# Substitutions in a minibinder against ribonuclease VapC

The target was ribonuclease VapC from the Terrabacteria group, a member of a family known as the toxins of bacterial toxin–antitoxin systems. The site was a mostly helical surface, with a hydrophobic patch bordered by charged and polar side chains. Nothing was measured: all structures and outcomes here came from a structure prediction model.

Target sequence: MSKVLVDTSVVNRFSNDLVGIELEDAIEAGDVAVCAPVIYEVCVSARSAEHLAHLRRRFGALPQVRIHQATFDRALEVQEVLADRGQHRAVSLADLLIAAAAEAAGVPVVHYDADFDLIASVTGQDTAWVVPRGLID

Starting minibinder, 63 residues: PASIAAFLLYIFYKDGDDEEEVEEFIDFYFGDEEFRKFLKRFVKKHPNSKLSKVVKKVLEKNQ

In the starting model, binder helix 1 lay across the patch formed by target V11, F14, I27, V32, V42, F59 and L62. Helix 2 reached target H51 and H54, and helix 3 met target S15 and D17. Each step was made on the best design so far, called the baseline, and compared with it.

Step 1. Y29I replaced a helix 2 tyrosine that hydrogen-bonded to target H51 and H54 and rested against H54. Predicted binding was essentially unchanged, and the starting design remained the baseline. The isoleucine made no lasting contact with the target, while binder F12 picked up target H54. The tyrosine's hydrogen bonds may have been worth little here, or shifts elsewhere may have offset their loss.

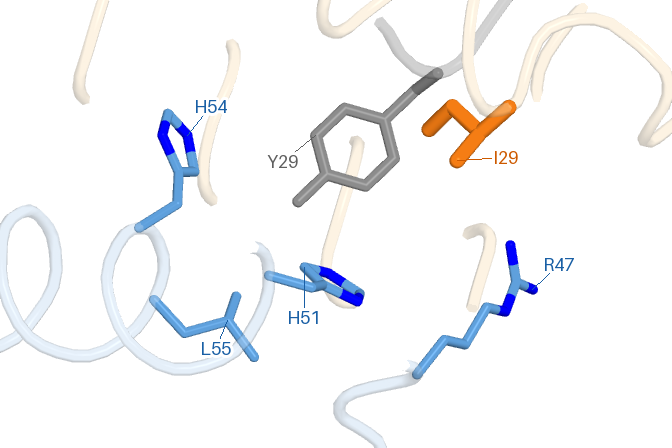
Y29I beside target R47, H51, H54 and L55, with the old side chain in gray, the new one in orange and target residues in blue. Only one of the repeated predictions is pictured each time, with dashes for its possible hydrogen bonds; the discussion ignores those that don't recur across predictions.

Step 2. F42Y added a hydroxyl to a helix 3 phenylalanine that had no consistent contact with the target. Predicted affinity rose, and this design became the baseline. The tyrosine also stayed off the target, but helix 1 contacts shifted: binder I11 gained target V32 and F12 gained A61, while a few others lapsed. An indirect effect on how the helices sat together is possible, though no contact at position 42 explained the gain.

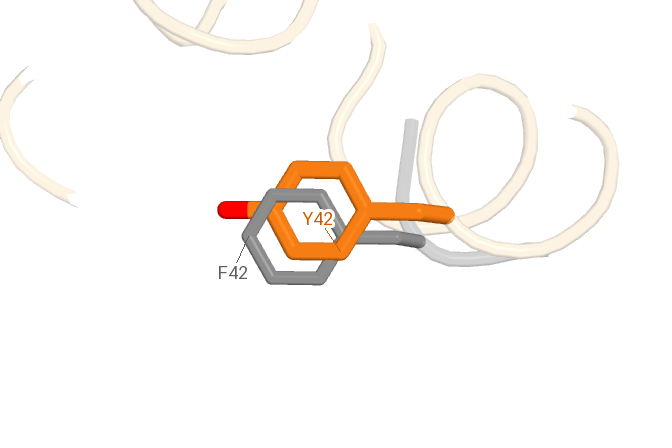
F42Y, with no target residue near enough to be drawn.

Step 3. Y29V put a small, branched side chain in place of the tyrosine, which in this baseline leaned on target H54 and hydrogen-bonded to it. The variant scored far below the baseline and was dropped. The model could not place the binder with confidence. Valine is a poor helix former and smaller than the isoleucine tolerated in step 1, but the baseline had also changed, and the contacts did not explain the difference.

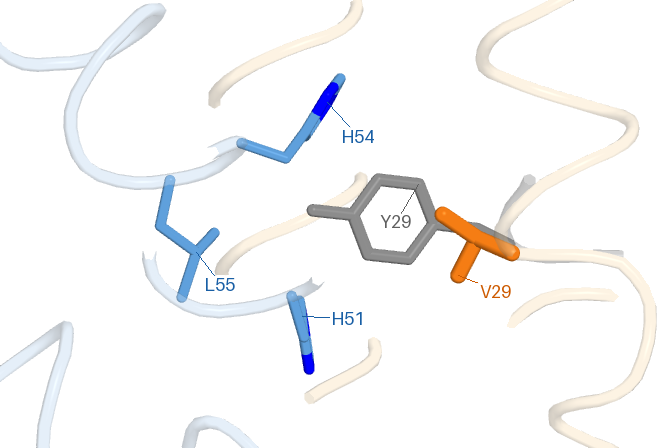
Y29V near target H51, H54 and L55.

Step 4. L8W enlarged a helix 1 leucine that lay against target R58 and F59. By the model, the design was much less likely to bind, so the leucine stayed. No reliable arrangement of the complex emerged. Leucine pairs well with a phenyl ring and the aliphatic stem of an arginine, and the rigid indole was probably too large for that space.

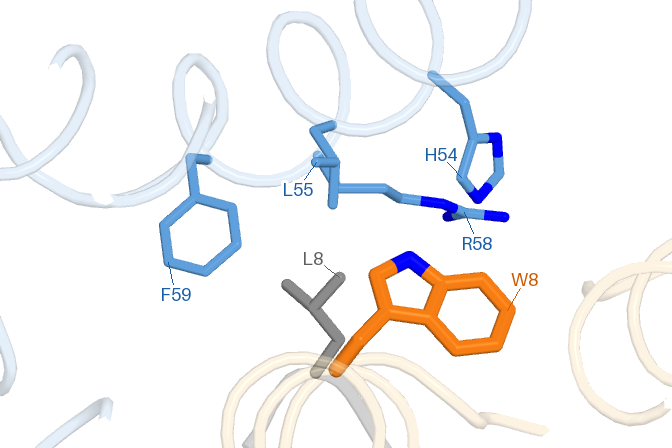
L8W with target H54, L55, R58 and F59.

Step 5. E21W exchanged a helix 2 glutamate, salt-bridged to target R58, for tryptophan. The modelled interaction got weaker, and the substitution was not kept. The tryptophan lay against R58, but the salt bridge was gone, as was the hydrogen bond from binder Y13 to that arginine. An aromatic face apparently served R58 less well from this position than an opposite charge.

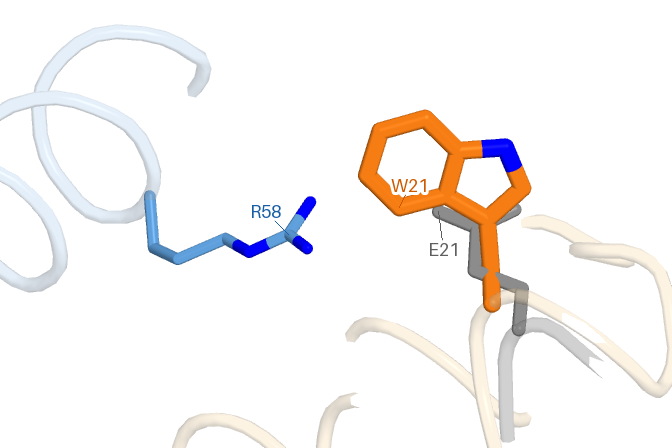
E21W next to target R58.

Step 6. K14R altered a loop lysine just after helix 1 that formed a salt bridge with target E24. The variant scored about level with the baseline, which was retained. The arginine paired with target E28 instead. With acidic side chains one helical turn apart, this edge of the site seemed to accept either positive residue.

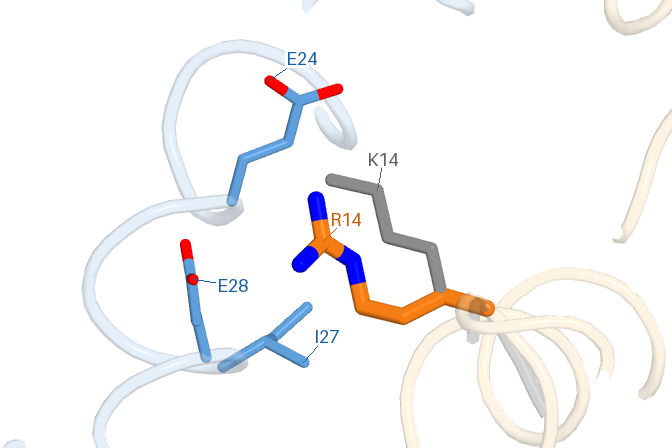
K14R facing target E24, I27 and E28.

Step 7. A2L and D32N were made together. Binder A2, at the start of helix 1, only grazed target S15, and loop residue D32 had a similarly faint contact with target R47. Predicted affinity fell sharply, and neither was kept. The binder's position on the target became uncertain. Added bulk at the helix tip or the loss of a negative charge near R47 could have mattered, but such marginal contacts did not explain so large a drop.

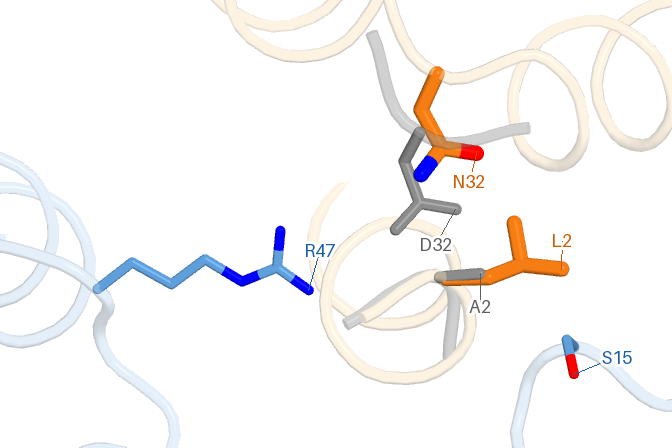
A2L and D32N with target S15 and R47.

Step 8. S3R and I4M changed neighbors in helix 1. Binder S3 nestled against target N12, R13 and F14 and hydrogen-bonded to N12, F14 and S15, largely through their backbone, while I4 touched target V42 and F59. Predicted binding was greatly reduced, and the pair was discarded. The model found no dependable binding mode. An arginine so close to the target backbone plausibly lacked room, although its effect could not be separated from the methionine's.

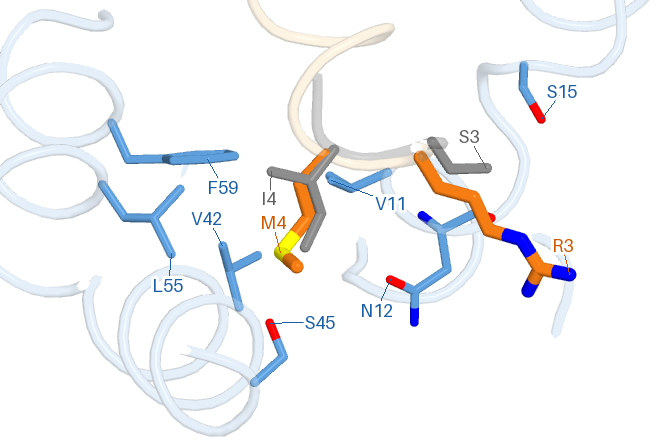
S3R and I4M among target V11, N12, S15, V42, S45, L55 and F59.

Step 9. F7W and Y10F altered two aromatic residues of helix 1. Binder F7 sat among target V11, F14, V32, F59 and L62, and Y10 lay over target F14, G20 and I27. The design scored far below the baseline and was set aside. Its predicted complex was too uncertain for contacts to be read. Tryptophan may have overfilled the hydrophobic pocket, but removal of the Y10 hydroxyl could also have contributed.

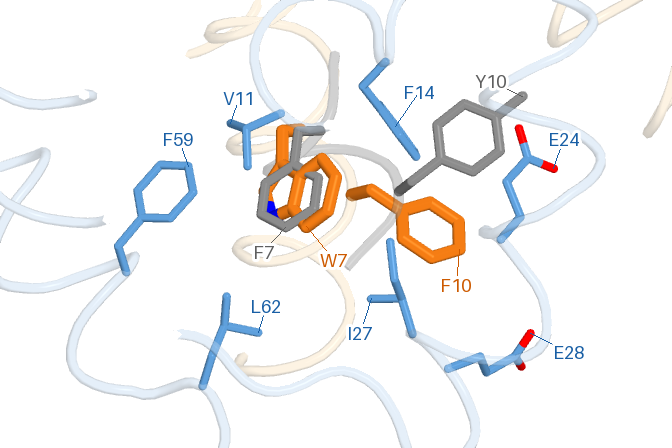
F7W and Y10F with target V11, F14, E24, I27, E28, F59 and L62.

Step 10. L8N put a polar side chain of similar size in place of the helix 1 leucine against target R58 and F59. The modelled interaction got much weaker, and the baseline stood. There was no trustworthy placement of the binder. An amide is costly to bury against a phenyl ring, and together with step 4 this suggested that position 8 needed both hydrophobic character and moderate size.

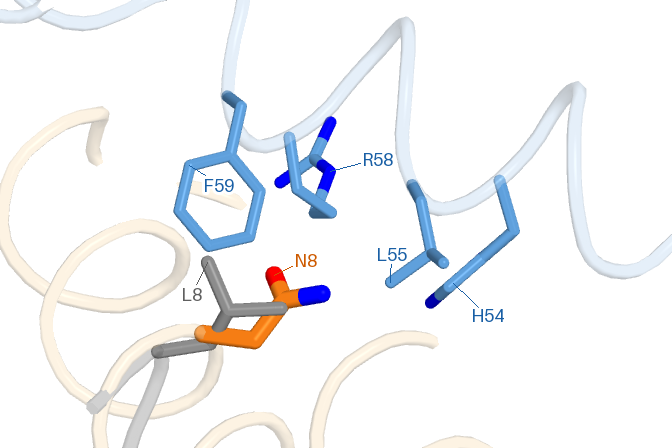
L8N with target H54, L55, R58 and F59.

Step 11. A6Y introduced a large ring at a helix 1 alanine that touched target F14. Predicted affinity fell, so the alanine was retained. The tyrosine reached both F14 and S15, but binder S3 no longer rested on target R13 and F14, and F7 lost target V32. The extra bulk probably nudged this end of the helix away from the surface.

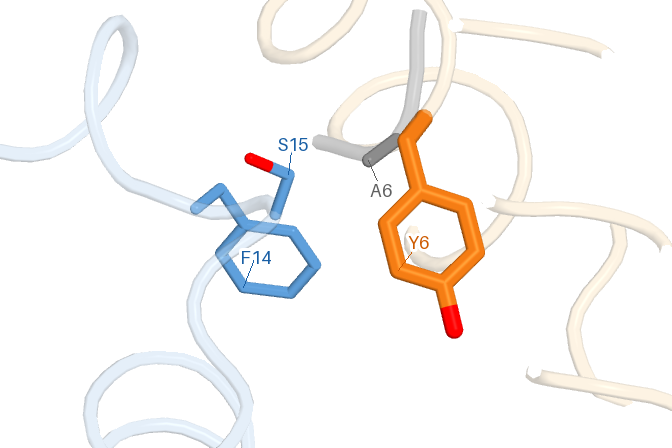
A6Y beside target F14 and S15.

Step 12. K45R replaced a helix 3 lysine that formed a salt bridge with target D17. Predicted binding was improved, and the variant became the baseline. The arginine kept the salt bridge and also pressed against D17, as binder R41 now did, while Y10 gained contact with target E24. The broad guanidinium group, which can donate several hydrogen bonds, likely engaged the aspartate more fully than the lysine's amine.

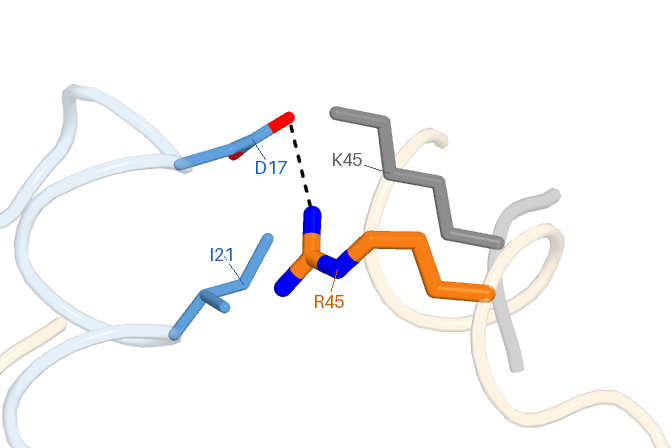
K45R near target D17 and I21.

Step 13. F7Y added a hydroxyl to the helix 1 ring enclosed by target V11, F14, V32, F59 and L62. By the model, this design was far less likely to bind, and it was dropped. The tyrosine kept V11, F14 and F59 but lost V32 and L62, and binder I11 also lost V32. The nonpolar pocket probably offered the hydroxyl neither space nor a hydrogen-bonding partner.

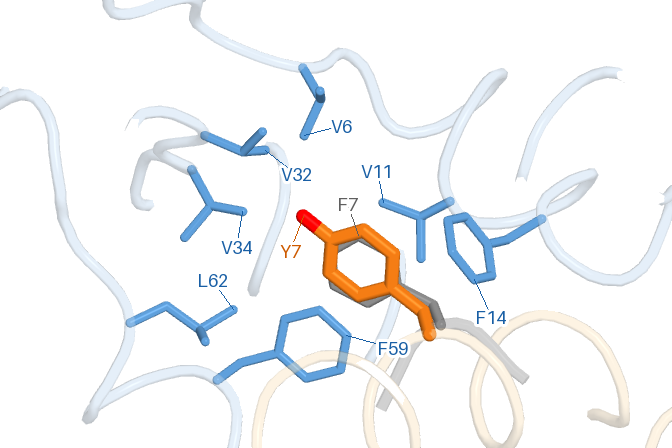
F7Y among target V6, V11, F14, V32, V34, F59 and L62.

Step 14. A6Q and E21I changed the helix 1 alanine on target F14 and the helix 2 glutamate paired with target R58. Predicted affinity fell steeply, and neither was carried forward. The glutamine lay against target S15 instead of F14, and the isoleucine only brushed R58. Binder S3 also lost its hydrogen bond to the F14 backbone. Crowding at position 6 and the missing salt bridge would both fit earlier steps, but their shares were unknown.

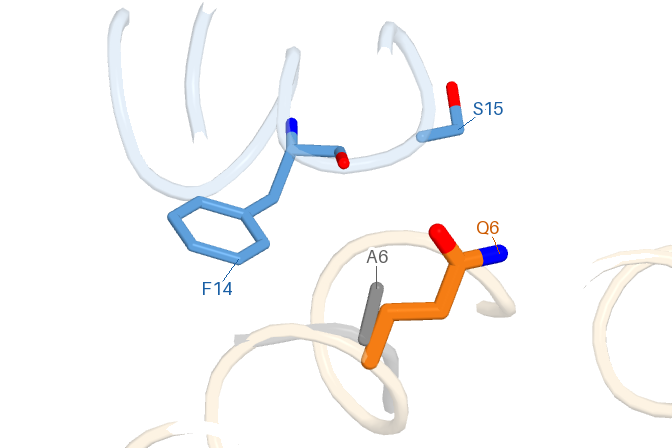
A6Q beside target F14 and S15.

Step 15. Y29F and R45N were combined. Binder Y29 hydrogen-bonded to target H51 and H54, and R45 lay against target D17 in a salt bridge. The pair scored far below the baseline and was not kept. The phenylalanine still touched H54 but could not make the hydrogen bonds, and the asparagine offered D17 only a hydrogen bond. Losing the charge pair was a plausible cause, since step 1 had tolerated losing the tyrosine's hydrogen bonds, but neither substitution was tested alone.

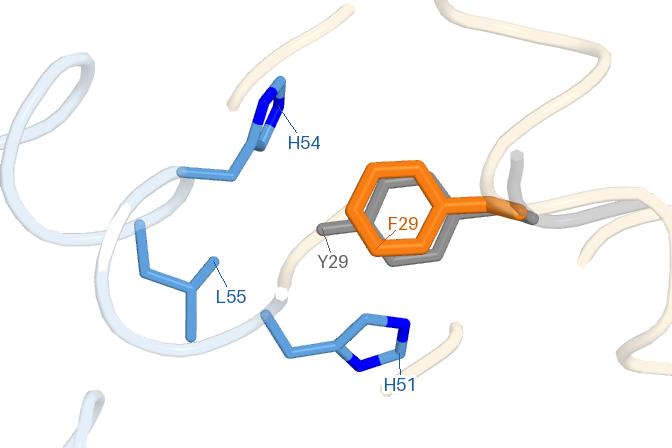
Y29F near target H51, H54 and L55.

Step 16. F7I placed a smaller, aliphatic residue where the helix 1 phenylalanine met target V11, F14, V32, F59 and L62. Predicted binding was reduced, leaving the baseline as it was. The isoleucine touched V11, F14 and F59 but not V32 or L62, and binder I11 lost target I27 and V32. New salt bridges from binder D15 and D17 to target R58 did not make up the difference. Isoleucine seemed to underfill the pocket, at a smaller cost than tyrosine's hydroxyl.

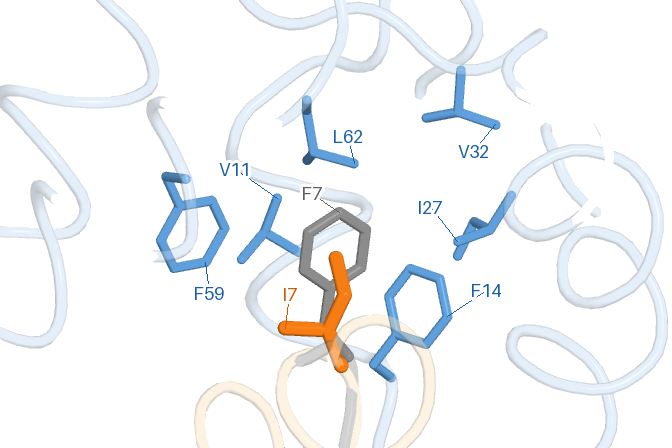
F7I among target V11, F14, I27, V32, F59 and L62.

Step 17. S3G and I4V shortened two helix 1 residues: the serine hydrogen-bonded to target N12, F14 and S15, and the isoleucine against target V42 and F59. The modelled interaction got stronger, and both substitutions entered the baseline. The glycine only skimmed target V11, N12, F14 and S15, while the valine kept V42 and F59. Binder A6 gained target S15, and F12 gained L62. Smaller residues may have let the helix settle more snugly despite the lost hydrogen bonds, though neither could be credited separately.

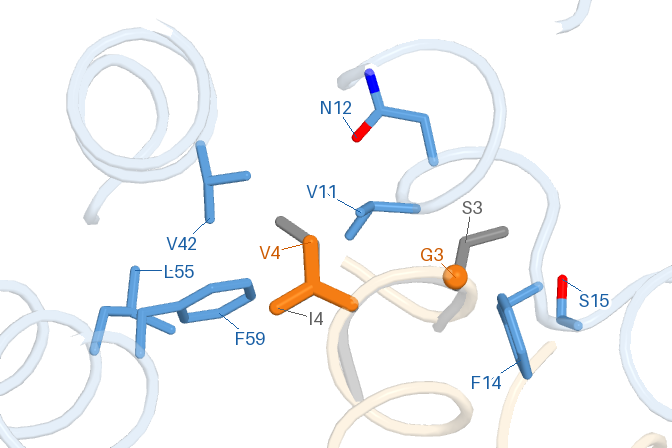
S3G and I4V with target V11, N12, F14, S15, V42, L55 and F59.

Step 18. A5H replaced a helix 1 alanine that had no persistent contact with the target. Predicted binding was greatly reduced, and the alanine stayed. The histidine hydrogen-bonded to target H51, and further contacts appeared elsewhere, including binder V4 with target V11. These contacts did not explain the decline, which showed that added contacts alone were no guarantee of higher predicted affinity.

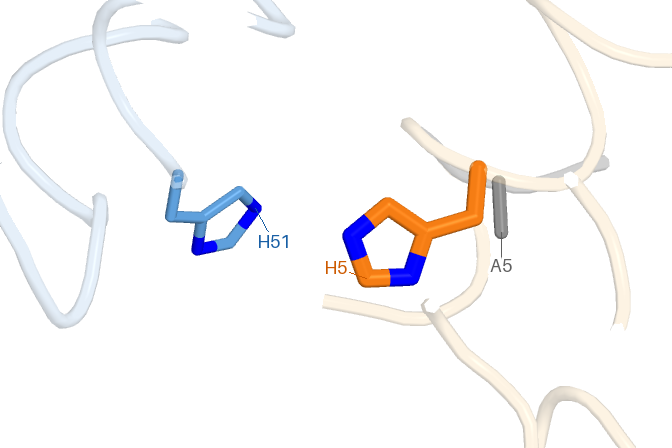
A5H next to target H51.

The best design overall was that of step 17, carrying S3G, I4V, F42Y and K45R. It scored far above the starting design, and its interface was predicted with confidence.

Final minibinder: PAGVAAFLLYIFYKDGDDEEEVEEFIDFYFGDEEFRKFLKRYVKRHPNSKLSKVVKKVLEKNQ

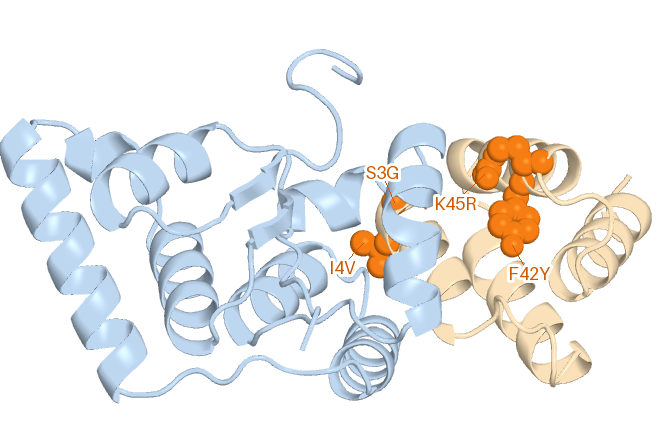
The whole final complex, with the target in pale blue, the binder in pale orange and the side chains that differ from the start as orange spheres.

The predictions favored a closely fitted hydrophobic face on binder helix 1. Phenylalanine at position 7, in the pocket of target V6, V11, F14, V32, F59 and L62, was preferred to tyrosine or isoleucine. Leucine at position 8, against target R58 and F59, was strongly preferred to tryptophan or asparagine. Binder Y10, I11 and F12 completed this face. Near the start of the helix the model favored small residues: G3 and V4 as a pair, and alanine at positions 5 and 6.

Around that core, the predictions favored complementary charges: arginine at binder position 45 alongside R41 for target D17, glutamate at 21 for target R58, and lysine or arginine at 14 for target E24 and E28. Tyrosine was preferred to phenylalanine at 42, away from direct contact, and position 29 accepted isoleucine in one baseline but not valine in the next. The changes to avoid, by the model, were added bulk early in helix 1, polar or ill-sized side chains at positions 7 and 8, and removal of the charges facing target D17 and R58.